Side-chain swaps in a minibinder against a Micrococcaceae NO VEIN domain protein

The surface covered by this binder consists of a helical stretch near the target's N-terminus, together with neighboring loops and a short piece of strand. The target is a Protein NO VEIN C-terminal domain-containing protein from Micrococcaceae, and the binder is a 63-residue minibinder that presents a β-sheet to it. All structures and effects described here come from computational prediction, and no binding was measured.

Target sequence: MDTATRLAIENAAQDRLMRYYRERSWMVTDTRLNRPYDAVAVRGTEEIYLEAKGTQSAGRSVILTRNEVDHARRHPGQCRIGVWSGMRLIDGVVDSEAGTFRVIDLEPDDRDLRPRDYDWTIPAAPQ

Starting binder sequence: MKEYVVVIYEPGDLTNGTPFTFLEKKDAKKFAKDLGFKVVARSDNTIVYEDPEGWLILLYERN

Backbone model:
């Protein structure tokens, strides 16, 4: 998947998630430019943090950064993730009818997290 | 109030986008066009542009 397609997919998923909540009477602010989370939704006294993930794959899993996991754990019950899987483009246009969109409570549990990669700190040279 | 955000990414690096904000969509599109970018992808509220060197622009609407 090329980088331009990745940008289009990620932003389409963001837009869809924000629209999902706006249609349900939440006031949604896009926070991507100035916060470590994608959006904030407020309705009355309720405030929730939103993460959006888009993929052309089946979406059996998504990638979460350490910061996303840490934020969700500091705010139990207040985080939601929207996953739009099976996305595709037709002639460069994201197909709004393709795939499946779900909104899930973002409550990361260690049993469901698998490490992806390791940063290996190179040892100092032997003396 | 609607704003239109243009984020410029250097080739191969989606982690360090440079944002610009416009009140009018036409001005955001002109900004991309004047820099030599062409549309390569779209969605409802999104346009992605690319130039010959592989730079990318994401144009999206923000409320």
């Amino acid at each position: 998947m090329d980088t331009a397609t990745r940008l289009a997919i990620e932003n389409a998923a963001q837009d869809r998630l924000m629209r999902y909540y706006r249609e349900r009477s939440w006031m949604v602010t896009d926070t991507r430019l100035n916060r470590p989370y994608d959006a904030v939704a407020v309705r009355g006294t309720e405030e929730i943090y939103l993460e959006a993930k888009g993929t052309q794959s089946a979406g059996r899993s998504v990638i979460l950064t350490r910061n996303e996991v840490d934020h969700a754990r500091r705010h139990p019950g207040q985080c939601r993730i929207g996953v739009w899987s099976g996305m595709r483009l037709i002639d460069g246009v994201v197909d709004s009818e393709a795939g499946t969109f779900r909104v899930i409570d973002l409550e990361p549990d260690d049993r469901d997290l698998r490490p992806r990669d390791y940063d290996w700190t190179i040892p100092a040279a032997p003396q | 109030m609607k704003e239109y955000v243009v984020v410029i990414y250097e080739p191969g690096d989606l982690t360090n986008g440079t944002p610009f904000t416009f009140l009018e969509k036409k001005d955001a599109k002109k900004f991309a066009k004047d820099l030599g970018f062409k549309v390569v992808a779209r969605s409802d509220n999104t346009i992605v542009y690319e130039d010959p060197e592989g730079w990318l622009i994401l144009l999206y609407e923000r409320n």

Each mutant is made from, and compared with, the template, meaning the best design so far. Swaps are always in the binder, and target residues are labeled as such.

The first mutant, T21→V/K38→R/T46→F, is predicted to bind more tightly and becomes the template. On the fourth strand, T46 hydrogen-bonds to target N11, whereas F46 lies against target A8, N11 and A12. Small alanines leave room on a helix for a broad ring, which may repay the loss of that bond and of another between binder N45 and target D15. Positions 21 and 38 make no lasting contact before or after, so F46 is the likeliest contributor, though it is not tested alone.

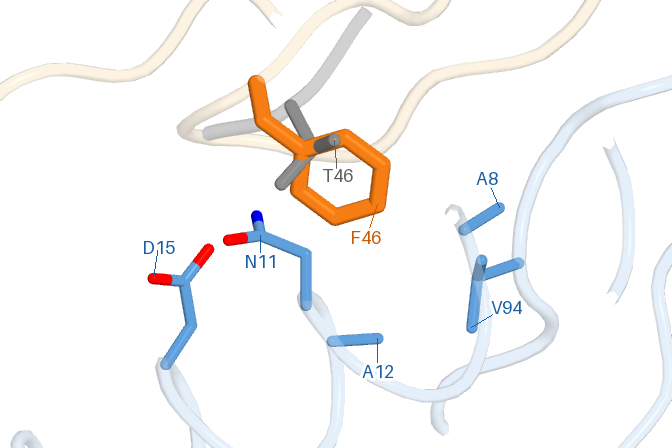
T46→F beside target A8, N11, A12 and D15, with the old side chain in gray, the new one in orange and target residues in blue. Each close-up shows one of several predicted models, with close polar atoms joined by dashes; the text goes by what most predictions agree on, which may be fewer bonds.

A41→S/L58→T is computed to be strongly unfavorable, and the template stays. In the template, A41 on the third strand grazes target A8, L89 and G92, while L58 on the fifth rests on target L7 and N11. The mutant cannot be placed with confidence, so its contacts are unknown. Both swaps bring hydroxyl groups to largely nonpolar surroundings, a plausible cost.

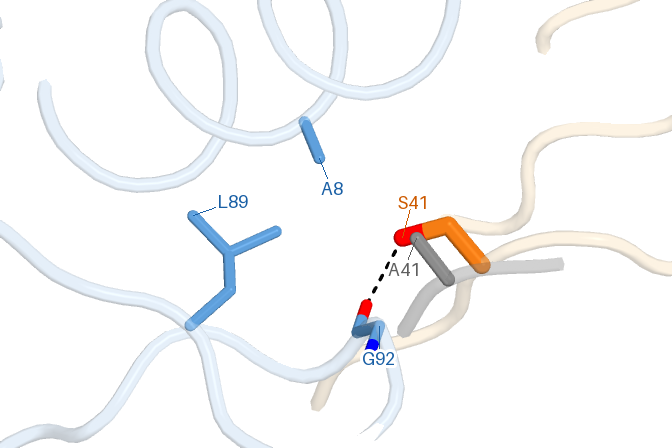
A41→S with target A8, L89 and G92.

A41→R/Y60→H is predicted to diminish binding sharply, and no reliable complex emerges. Arginine puts a long, charged chain where alanine sits near target L89. On the fifth strand, histidine offers a smaller ring than the tyrosine that leans on target R32. Either could be responsible.

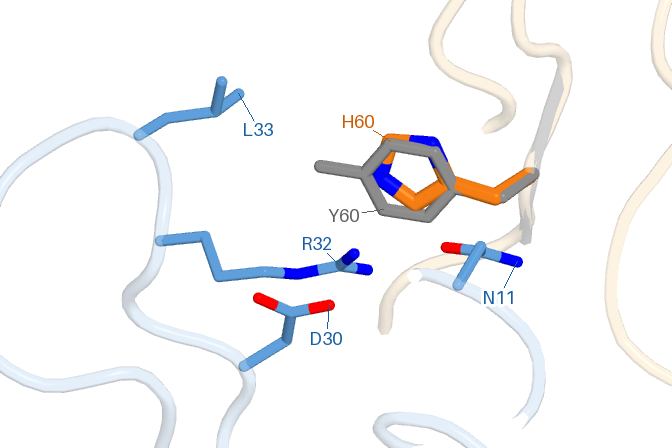
Y60→H laid onto the template's pose, near target D30, R32 and L33.

The triple mutant Y9→L/V48→Y/Y60→D is predicted to bind far more weakly. Y9, on the first strand, covers target L7, and V48, on the fourth, fits against target A4, L7 and A8. Tyrosine may be too large for the valine's place, while the other swaps remove aromatic contacts with target L7 and R32. With no dependable arrangement to inspect, these remain inferences.

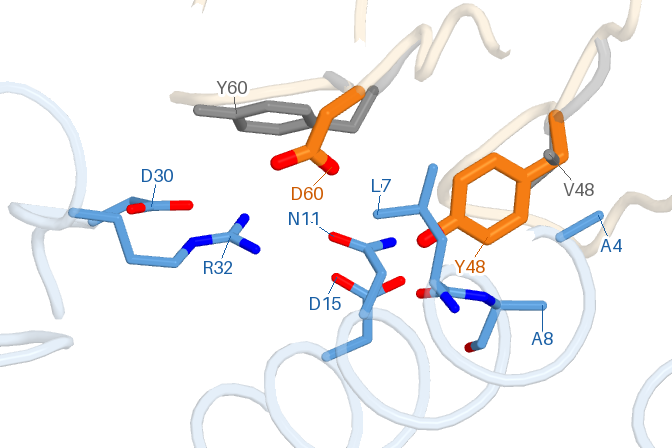
V48→Y and Y60→D laid onto the template's pose, with target A4, L7, A8 and R32.

For A41→Q/L56→I, the computed effect is highly unfavorable, and the binder's position is uncertain. L56, on the fifth strand, contacts target T3, A4 and L7. Isoleucine is equally hydrophobic but branches nearer the backbone, which could spoil that fit. Glutamine also brings a polar group to position 41, near target A8 and L89.

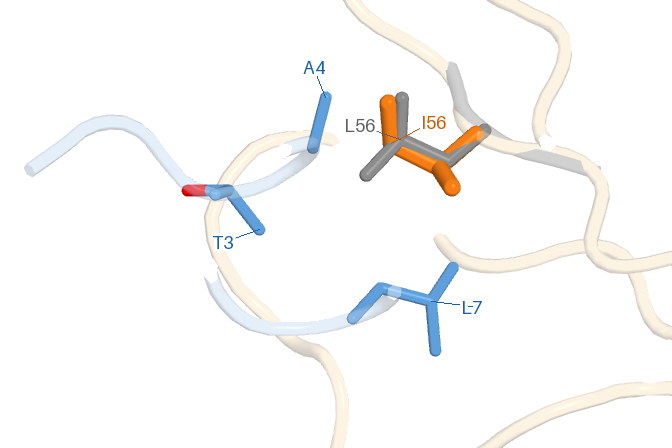
L56→I laid onto the template's pose, beside target T3, A4 and L7.

V5→N/R62→E leaves predicted binding essentially unchanged and is not adopted. The first-strand contact between V5 and target L33 disappears, but binder V7 takes it over. Near the end of the fifth strand, R62 lies against target D30, and glutamate puts a like charge there instead. Y60 also loses touch with target R32. The tolerance of all this suggests that this edge of the interface contributes little.

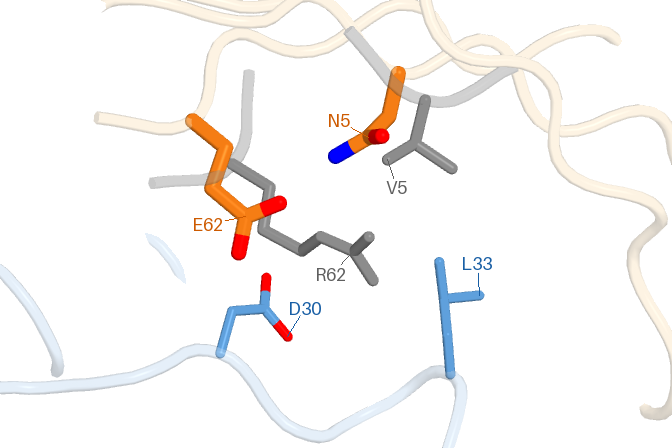
R62→E and V5→N with target D30 and L33.

R42→A/L58→I/Y60→F is predicted to diminish binding greatly, leaving no trustworthy complex. R42, on the third strand, forms backbone hydrogen bonds with target G92 and V94 and touches target V93. Alanine could in principle keep those bonds, so the cause may be lost side-chain packing, the altered branching at 58 over target L7, or the missing hydroxyl at 60.

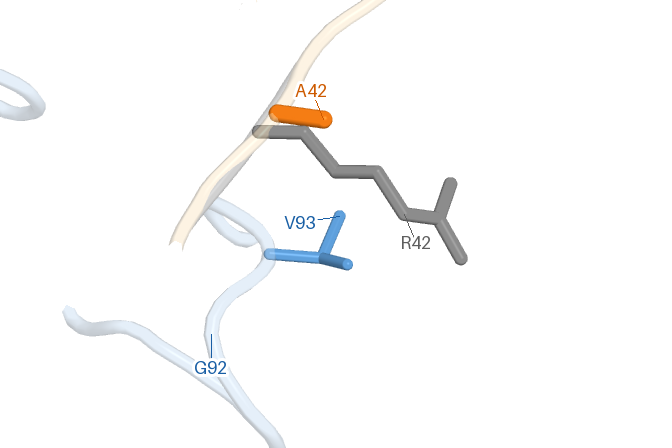
R42→A beside target G92 and V93.

G12→E/A41→I is computed to be favorable, and both swaps enter the template. The loop residue G12 only brushes target T3, whereas E12 hydrogen-bonds to it. I41 turns the alanine's marginal contacts into packing against target A4, A8 and L89, although R42 loses contact with target V93 and V48 with target L7. Isoleucine appears to fill a hydrophobic gap between helix and loop, which the polar residues tried there would suit less well.

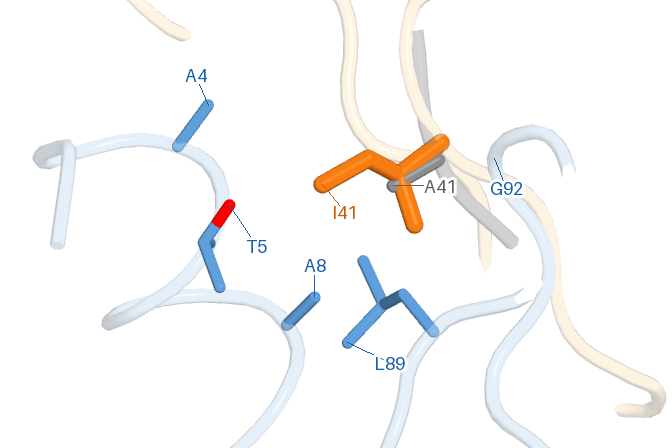
A41→I among target A4, T5, A8, L89 and G92.

Much weaker binding is predicted for E12→V/L14→Q. Valine gives up the hydrogen bond to target T3. In the same binder loop, L14 spans target T3, R6 and L7, but glutamine reaches only T3. Since an earlier template manages with glycine at 12, losing the leucine's nonpolar cover is probably the greater cost.

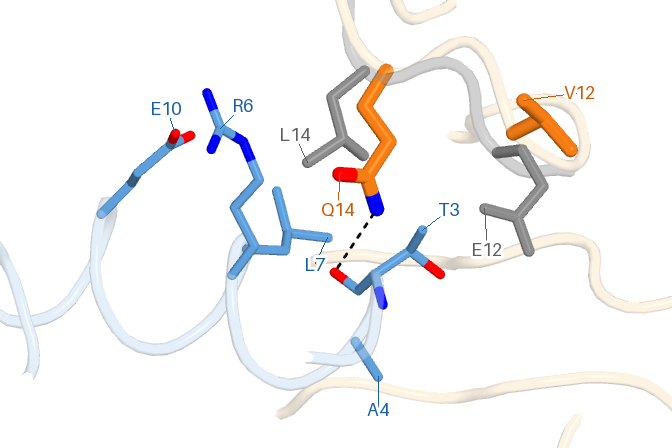
L14→Q and E12→V facing target T3, R6 and L7.

R42→S/F46→V is computed to be very unfavorable, with no convincing placement on the target. Valine is probably too short to cover target A8, N11 and A12 as the phenyl ring does. Serine changes the residue whose backbone pairs with target G92 and V94, and the two effects cannot be separated.

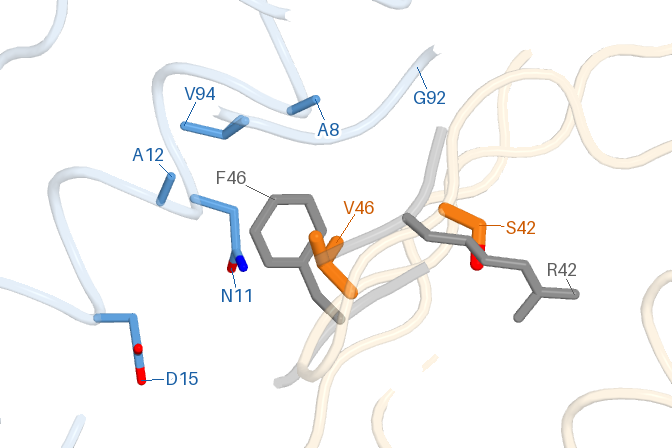
F46→V and R42→S with target A8, N11, A12, G92 and V94.

V48→L/L58→M/R62→F is predicted to bind more weakly. L48 keeps the valine's contacts with target A4 and A8 and adds L7, M58 still meets target L7 and N11, and F62 still meets target D30. Elsewhere, binder N45 gains contact with target D15, and binder P19 leaves target L33. These modest shifts do not readily explain the decline.

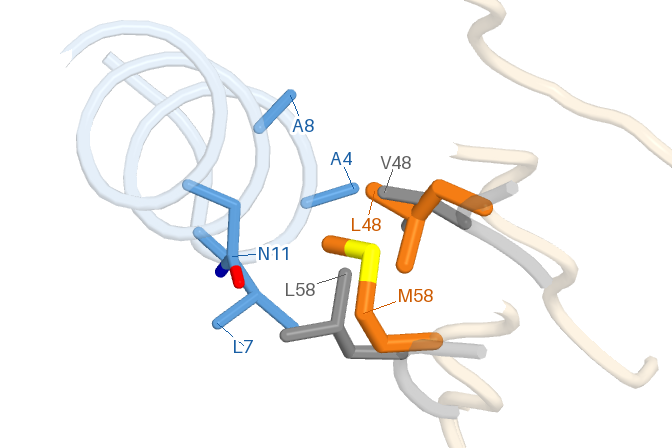
V48→L and L58→M against target A4, L7, A8 and N11.

A large loss of binding is predicted for R42→N/F46→L, which has no well-defined complex. Leucine preserves hydrophobicity at 46 but lacks the flat ring that lies over target A8 and A12. The simultaneous change beside target G92 and V94 again prevents assigning the loss to one position.

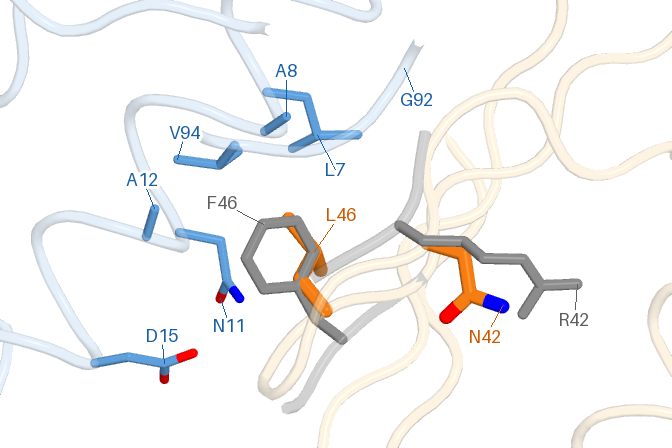
F46→L and R42→N laid onto the template's pose, near target A8, N11, A12, G92 and V94.

I47→K/D51→N is predicted to boost binding and is carried forward. Both positions lie on the fourth strand, and neither holds a contact with the target before or after. Their neighbor V48 regains target L7. The swaps make the binder more positive and may subtly adjust its sheet, but the contacts offer no clear explanation.

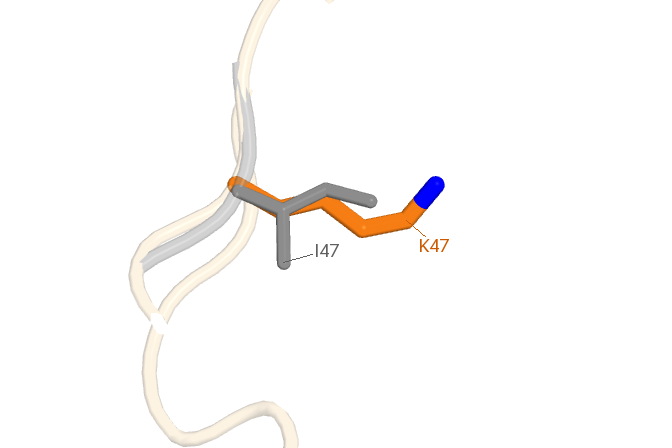
I47→K, with no target residue close enough to be drawn.

E12→A/N45→S is computed to be about neutral, so the template is retained. Alanine loses the hydrogen bond to target T3, while in another loop S45 forms one to target D15, which N45 only skims. I41 also picks up target T5, and R42 recovers target V93. The gains may offset the loss, or neither hydrogen bond may matter much.

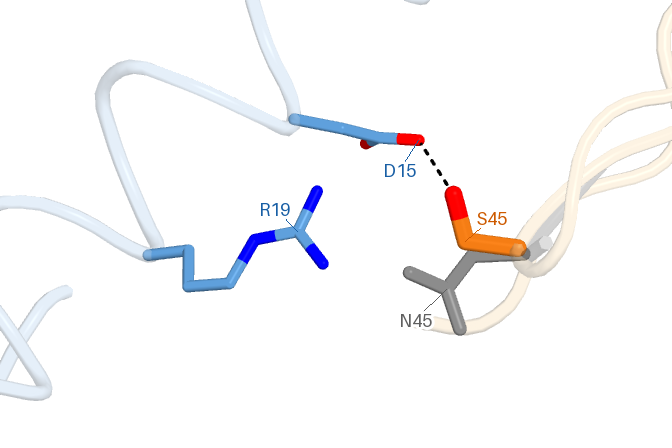
N45→S near target D15 and R19.

L58→E/R62→Q is predicted to bind much more weakly. E58 still touches target L7 and adds a hydrogen bond to target N11. Q62 settles against target D30, which R62 hardly reaches in this template, and binder N45 hydrogen-bonds to target D15. The added polar contacts probably cannot pay for placing a carboxylate against a leucine, where it would be partly deprived of water.

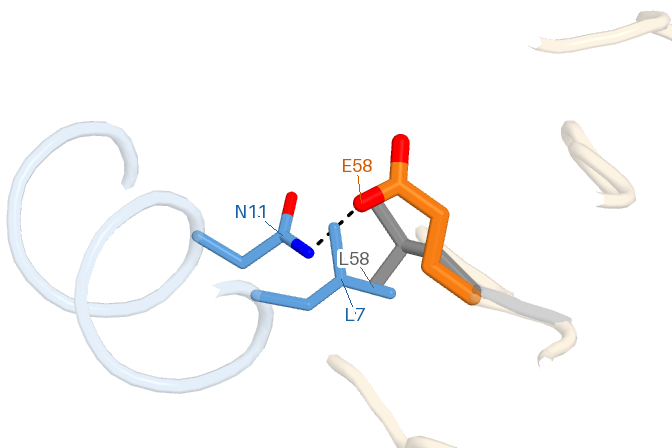
L58→E beside target L7 and N11.

F46→H/V48→F is computed to be strongly unfavorable, and the binder finds no reliable position. Histidine puts a smaller, more polar ring over target A8, N11 and A12. Phenylalanine, like tyrosine earlier, may crowd the space that V48 occupies against target A4, L7 and A8.

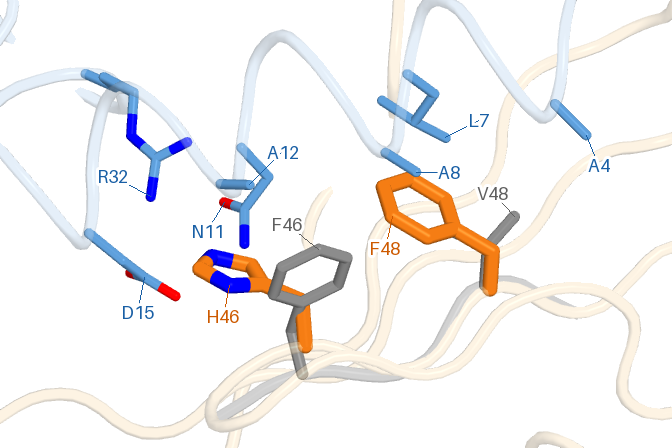
F46→H and V48→F laid onto the template's pose, with target A4, L7, A8, N11 and A12.

The best design is therefore the template carrying G12→E/T21→V/K38→R/A41→I/T46→F/I47→K/D51→N. It is predicted to bind far more tightly than the starting binder, with a confidently modelled interface.

Final binder sequence: MKEYVVVIYEPEDLTNGTPFVFLEKKDAKKFAKDLGFRVVIRSDNFKVYENPEGWLILLYERN

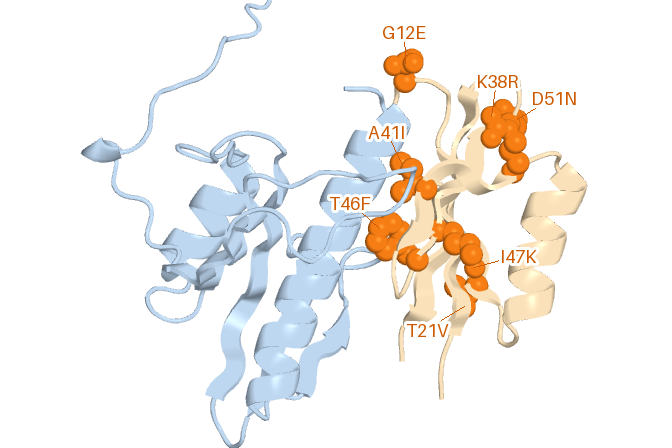
The final complex, with the target in pale blue, the binder in pale orange and side chains that differ from the start as orange spheres.

For this target, the predictions favor close-fitting hydrophobic cover of the helix from T3 to A12. On the binder, that means isoleucine at 41 between target A4, A8 and L89, phenylalanine at 46 over target A8, N11 and A12, a compact valine at 48, and leucines at 14, 56 and 58 that surround target L7 along with Y9. Binder R42 anchors the sheet's edge through backbone bonds to target G92 and V94, and Y60 rests on target R32. Every mutant replacing either is computed to be much worse, though other swaps always accompany the change. Positions 5, 12, 45 and 62 appear more forgiving.

The predictions argue against polar or charged side chains at 14, 41 and 58, aromatic bulk at 48, smaller replacements for F46, and hydrogen bonds gained at the expense of nonpolar packing. Because the swaps are tested in combination, these preferences are firmer as a pattern than at any single position.